Reshaping a nanobody against glutaredoxin

Our target is glutaredoxin from Rhodospirillales, with this sequence: MKVEIYTKETCMFCHKAKAWFAEHNIPYEEKDVGTTAAFSAMQERVPGAKTVPQILIDGHVIGGWDNLSAYAEPILKKLRTAYPA

We start from this nanobody, with each chain numbered sequentially and not by an antibody scheme: EVQLVESGGGLVQAGGSLRLSCAASGSISNYINVGWYRQAPGKQRVVVASIDSFGNTRYSNSVKGRFTISRDNAKNTVYLQMNSLKPEDTAVYYCWLNDPNLEYYWGQGTQVTVSS

Co-folded model of the target and the binder:
């Protein structure tokens, strides 16, 4: 089960999302979008995305921090099938 | 399990409009994103538009400004308003949603044909 997070260095909600995964001991791959090419690569994965973070789990688009936090309990339950507490 | 039924497709002249509807058998408020993708003959499926539970919308560049996605959680229905239609918009349109259990659900599709 693969967690990917598109981020920028100065992004508060990116830090919140990363902290949430780290707090729960869930590994994640961080993808910085500081270049035009990297931002375009994010938009190919998440068509129409204009902001960070963008969180994907096994290629499923979760969205940003607000989406992750709104569905945190069922998402964590699913993640625990691959990453036991 | 949710079942999705698309409707509103048909034949329309270029420049015309159509409104697609997607009726879900269960509550769509439980799903992270809902949206539409399309598949033209001999081509890969492409995401057209999506809307999340907070009402944030995303559009592909090819439809931005012409298509509008909306959701009515009380009716468990997702809409795609398609304006200024072009022959390039000809495809089977599928409603989809994803859930926090990392599952995608798709309908059977509705054909949209735009004549020149």
């Amino acid at each position: 089960m693969k967690v990917e997070i598109y981020t920028k260095e100065t992004c508060m909600f990116c830090h919140k999302a990363k902290a949430w995964f780290a707090e729960h001991n869930i590994p994640y791959e961080e993808k910085d979008v500081g270049t035009t090419a990297a931002f375009s690569a994010m938009q190919e994965r998440v068509p129409g995305a204009k902001t960070v973070p963008q969180i994907l789990i096994d290629g499923h688009v979760i969205g940003g921090w607000d989406n992750l936090s709104a569905y945190a309990e069922p998402i964590l339950k699913k993640l625990r099938t691959a990453y036991p507490a | 399990e949710v079942q999705l039924v698309e409707s509103g497709g048909g034949l329309v002249q270029a420049g015309g409009s159509l409104r697609l509807s997607c009726a879900a058998s269960g509550s769509i408020s439980n799903y992270i994103n809902v949206g539409w993708y399309r598949q033209a003959p001999g081509k890969q499926r492409v995401v057209v538009a999506s809307i999340d539970s907070f009402g944030n919308t995303r559009y592909s560049n090819s439809v931005k400004g012409r298509f509008t996605i909306s959701r009515d959680n009380a009716k468990n229905t997702v809409y795609l308003q398609m304006n200024s239609l072009k022959p390039e918009d000809t495809a089977v349109y599928y409603c989809w949603l994803n859930d926090p259990n990392l599952e995608y659900y798709w309908g059977q599709g509705t054909q949209v044909t735009v004549s020149s």

Every structure and outcome here is a computed prediction, and nothing is measured at the bench.

We begin in CDR3 with L102I. The leucine rests against the target's M1, I57, H60 and K78, and its backbone hydrogen-bonds to H60. This variant is predicted to engage the target about as strongly as the running best, our starting design, which stays. Isoleucine keeps all those contacts, so the site seems to tolerate a similarly sized aliphatic group.

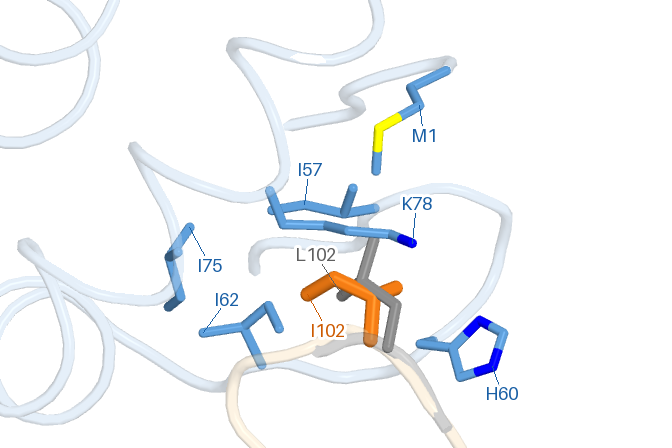
L102I beside target M1, I57, H60 and K78, with the old side chain gray, the new one orange and target residues blue. Here and below, any dashes link polar atoms that lie close in one sampled model; the text follows the consensus of the predictions, so the two can differ.

Next come N33D and P100V. In CDR1, N33 hydrogen-bonds to the backbone of target V61, while in CDR3, P100 lies against target Y71 and P74. Following these mutations, we expect the target to be bound worse. Valine keeps proline's partners, but aspartate finds no steady contact. It lacks asparagine's amide hydrogens to donate, a plausible cause, though the valine may contribute.

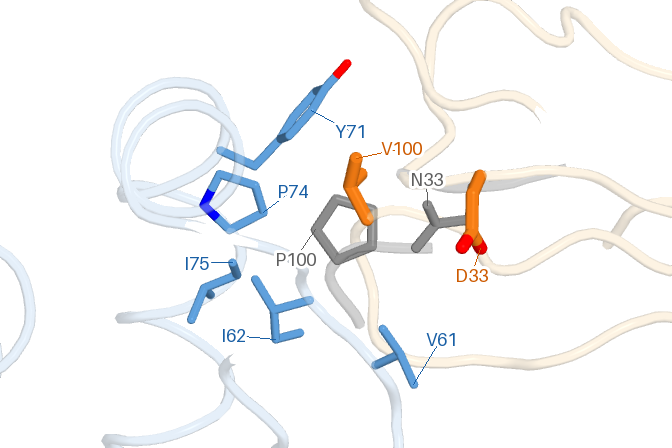
N33D and P100V near target V61, Y71 and P74.

L102F puts a ring in place of the leucine that meets target M1, I57, H60 and K78. Our model estimates that this diminishes binding. Phenylalanine keeps those partners and also reaches I62 and I75, so the extra contact buys nothing. Perhaps the ring is too bulky to settle comfortably.

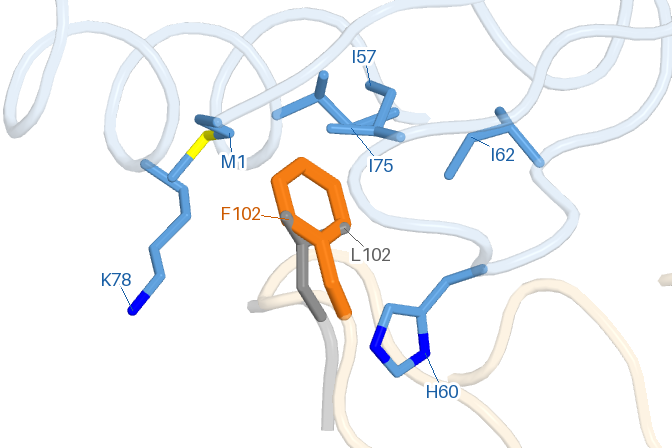
L102F among target M1, I57, H60, I62, I75 and K78.

Now we pair F54N with L102M. F54, in CDR2, covers D66, N67 and A70 on a target helix, and L102 sits by I57 and H60. This variant is thought to be far less able to bind. No reliable pose emerges, so we have no new contacts to read. Trading a broad ring for a small amide may be costly, but we cannot separate the two mutations.

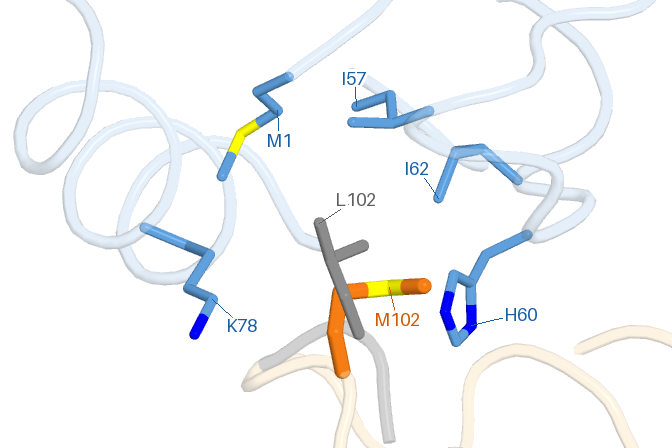
L102M laid onto the earlier design's pose, near target M1, I57, H60 and K78.

S29M and S53Y change two serines, in CDR1 and CDR2, that hydrogen-bond to target Y71, S29 through its backbone. The variant is predicted to engage the target less strongly than the running best. Methionine only grazes Y71, and the new tyrosine leans on it without the bond. Bulk seems a poor substitute for those polar links.

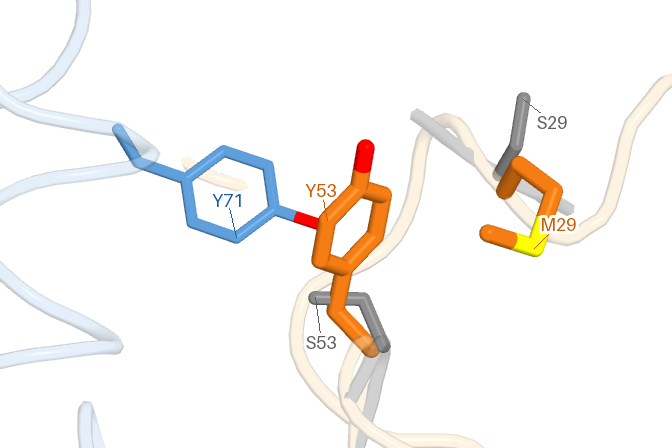
S29M and S53Y around target Y71.

Consider F54V with Y104K. F54 spans target D66, N67 and A70, and Y104, in CDR3, rests on target H60. Following this pair, the modelled binding is far worse. Lysine still meets H60, whereas valine hardly reaches D66 and N67. That points to the missing ring, without proving it.

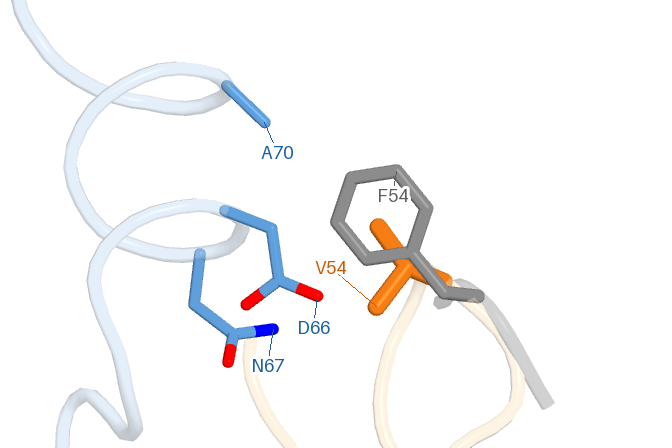
F54V beside target D66, N67 and A70.

N98Q and P100V both fall in CDR3, where N98 hydrogen-bonds to the backbone of target V61 and P100 touches target Y71 and P74. Our model estimates that they greatly diminish binding. Valine retains its neighbours, but the longer glutamine loses the bond, and the binder's L102 loses its own bond to H60. Either mutation might displace the loop.

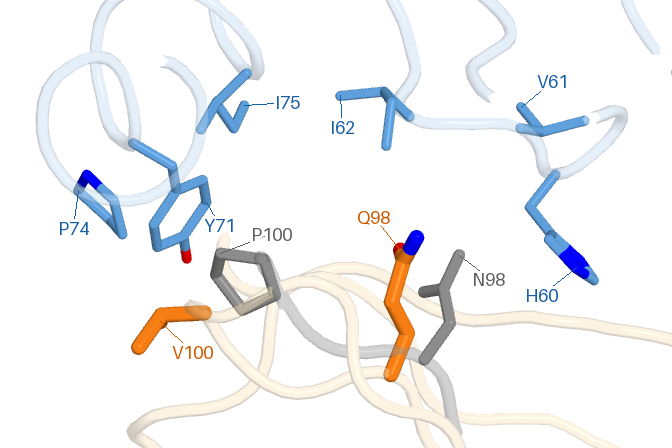
N98Q and P100V near target H60, V61, Y71 and P74.

Y31A shortens a CDR1 residue that hydrogen-bonds to target Y71 through its backbone. The variant is thought to be better able to bind, and becomes the running best. Alanine keeps that bond. Around it, the binder's N30 replaces S29 in bonding to Y71, N33 gains a bond to the backbone of target I62, and S53 settles against Y71, although L102 leaves H60. Removing the ring probably lets CDR1 seat itself better.

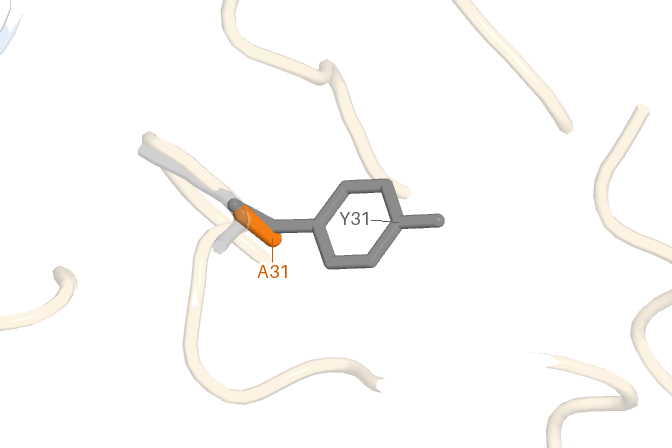
Y31A, with no target residue close enough to be drawn.

On that background we try N30K and N98L. N30's backbone bonds to target Y71, and N98 bonds to the backbone of target V61. This variant is predicted to engage the target more strongly, and both mutations carry forward. Lysine keeps the backbone bond, while leucine gives up the link to V61 and lies against H60. N33 also loses its bond to I62. Nonpolar contact with the histidine ring may outweigh these losses, though the credit belongs to the pair.

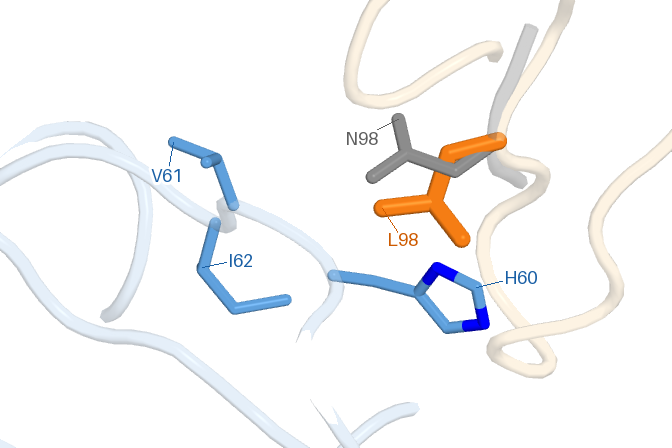
N98L beside target H60, V61 and I62.

Next are A31F, where the backbone bonds to target Y71, and F54N, where the ring covers target D66, N67 and A70. Following these mutations, we expect far worse binding than with the running best. As before with F54N, the model finds no trustworthy pose. That casts suspicion on losing F54, but renewed bulk at 31 could also hurt.

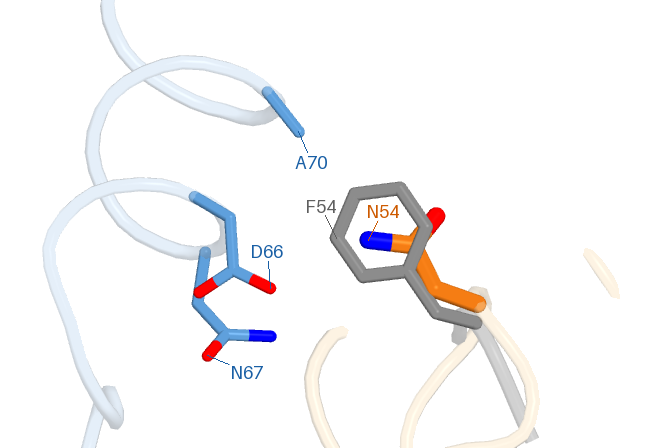
F54N near target D66, N67 and A70.

Back in CDR3, we combine N101L and Y104K. N101 only brushes target P74 and K78, and Y104 rests on target H60. Our model estimates that the pair boosts binding, so this becomes the running best. Leucine now sits against P74, a nonpolar ring that should suit it, and lysine maintains contact with H60. Since Y104K is tolerated here, F54V looks the likelier cause of the earlier drop.

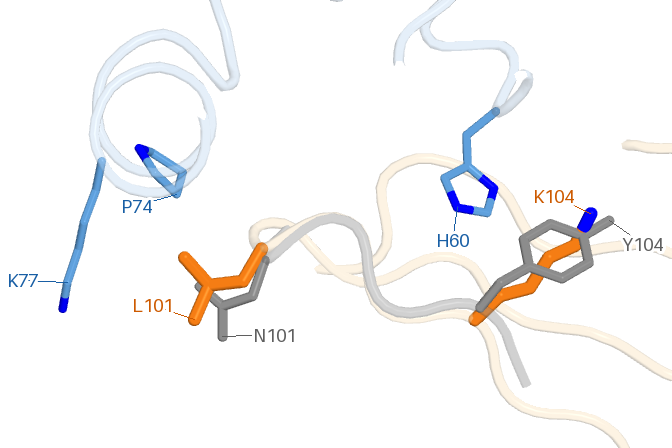
N101L and Y104K near target P74, K77 and H60.

D52F and S53L alter CDR2, where D52 hydrogen-bonds to target N67 and S53 both bonds to and touches target Y71. The variant is thought to be far less able to bind. Phenylalanine meets V61, leucine stays against Y71, and both hydrogen bonds vanish. The binder's F54 also slips off A70. This stretch appears to need its small polar groups.

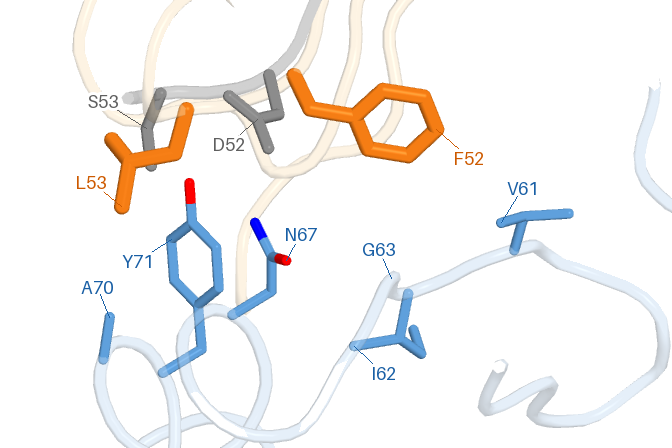
D52F and S53L near target V61, N67, A70 and Y71.

Then come Y59W and L101I. Y59, in CDR2, skims the target loop at P47 and G48, while L101 sits on target P74. This variant is predicted to engage the target less strongly. Tryptophan remains just as marginal, and isoleucine only grazes P74 and K78. Branching nearer the backbone may cost it leucine's reach, although neither mutation is tested alone.

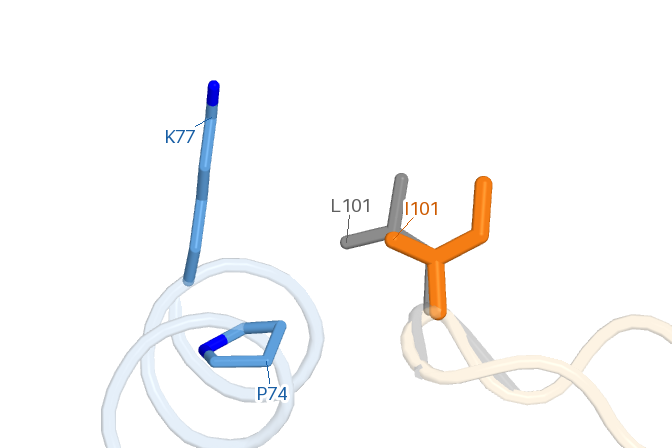
L101I near target P74 and K77.

A31Y and I32V change neighbours in CDR1. A31's backbone bonds to target Y71, and I32 nestles among target I62, Y71 and I75. Following this pair, the computed binding is far worse. Tyrosine keeps the backbone bond, but the shorter valine misses I75, and the binder's K30 and K104 lose their contacts. Restored bulk at 31 and an underfilled hydrophobic patch may both contribute.

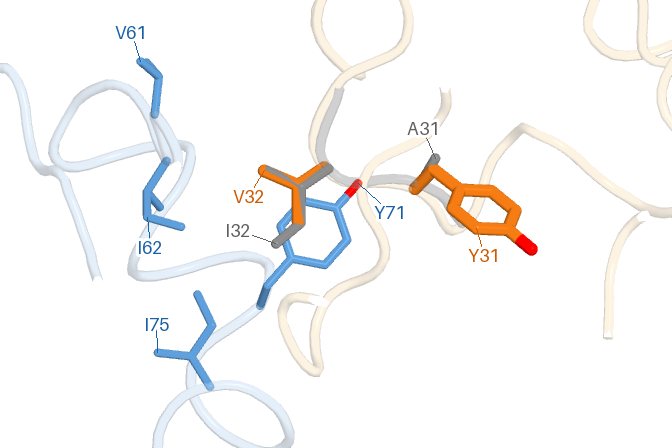
A31Y and I32V near target I62, Y71 and I75.

Now take I32M with Y59G. I32 meets target I62, Y71 and I75, and Y59 is at the fringe, by target P47 and G48. Our model estimates a large loss of binding. Both replacements show the same contacts as before, so these do not explain the result. Methionine and glycine might simply make the binder too flexible.

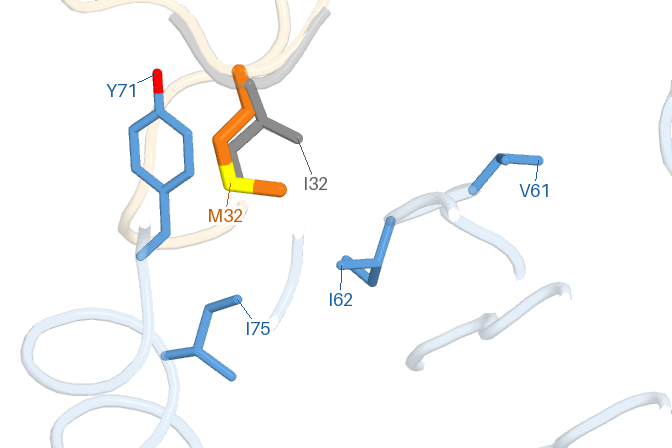
I32M among target I62, Y71 and I75.

K30G and L98N replace the lysine whose backbone bonds to target Y71 and the leucine lying on target H60. The variant is thought to be far less able to bind. Asparagine regains its bond to the backbone of V61, but glycine drifts from Y71 and the binder's K104 leaves H60. A looser CDR1 and less cover on H60 may outweigh the recovered bond.

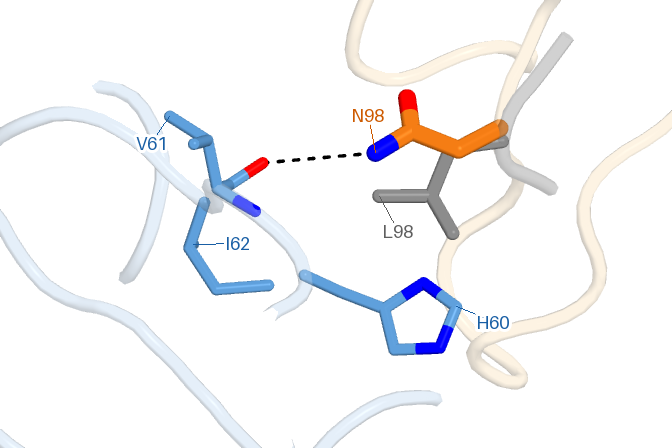
L98N beside target H60, V61 and I62.

We turn to S53I and L98Y. S53 bonds to and touches target Y71, and L98 rests on target H60. This variant is predicted to engage the target far less strongly. Isoleucine touches Y71 without the bond, and tyrosine reaches H60 and I62, while the binder's F54 loses A70 and R58 loses G48. The added bulk may push CDR2 out of position.

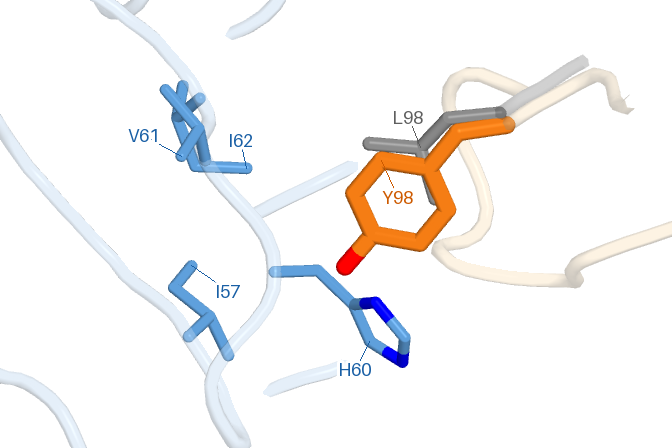
L98Y near target I57, H60, V61 and I62.

The best design overall therefore carries N30K, Y31A, N98L, N101L and Y104K. It is predicted to bind far better than the starting nanobody, with a confidently modelled interface.

Its sequence is: EVQLVESGGGLVQAGGSLRLSCAASGSISKAINVGWYRQAPGKQRVVVASIDSFGNTRYSNSVKGRFTISRDNAKNTVYLQMNSLKPEDTAVYYCWLLDPLLEKYWGQGTQVTVSS

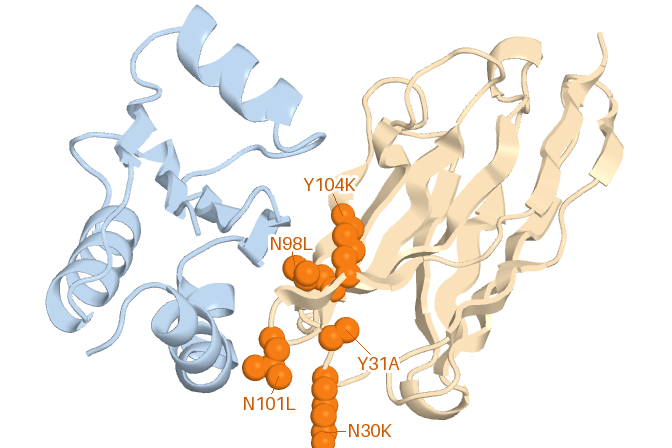
The final complex, with the target pale blue, the binder pale orange and side chains that differ from the start as orange spheres.

So what does this target want? Around its Y71, the predictions favor backbone hydrogen bonds from binder positions 30 and 31, a small side chain at 31, and isoleucine at 32 filling the patch with I62 and I75. They favor keeping the polar N33, D52 and S53, which bond to the target's V61 backbone, N67 and Y71, and the ring of F54 across its D66, N67 and A70.

In CDR3, they favor medium-sized aliphatic groups: leucine at 98 on target H60, leucine at 101 beside P100 on target P74, and leucine or isoleucine at 102 by target I57 and K78. Lysine at 104 also meets H60. The final model adds a salt bridge from binder E103 to target K78 and a hydrogen bond from binder R58 to target Q54, though neither is tested by mutation.

The predictions argue against rings at 31 or 102, shrinking F54, and replacing the small hydrogen-bonding residues of CDR2 with bulky ones. Most of these lessons come from paired mutations and remain inferences, but together they favor a close fit over simply touching more of the target.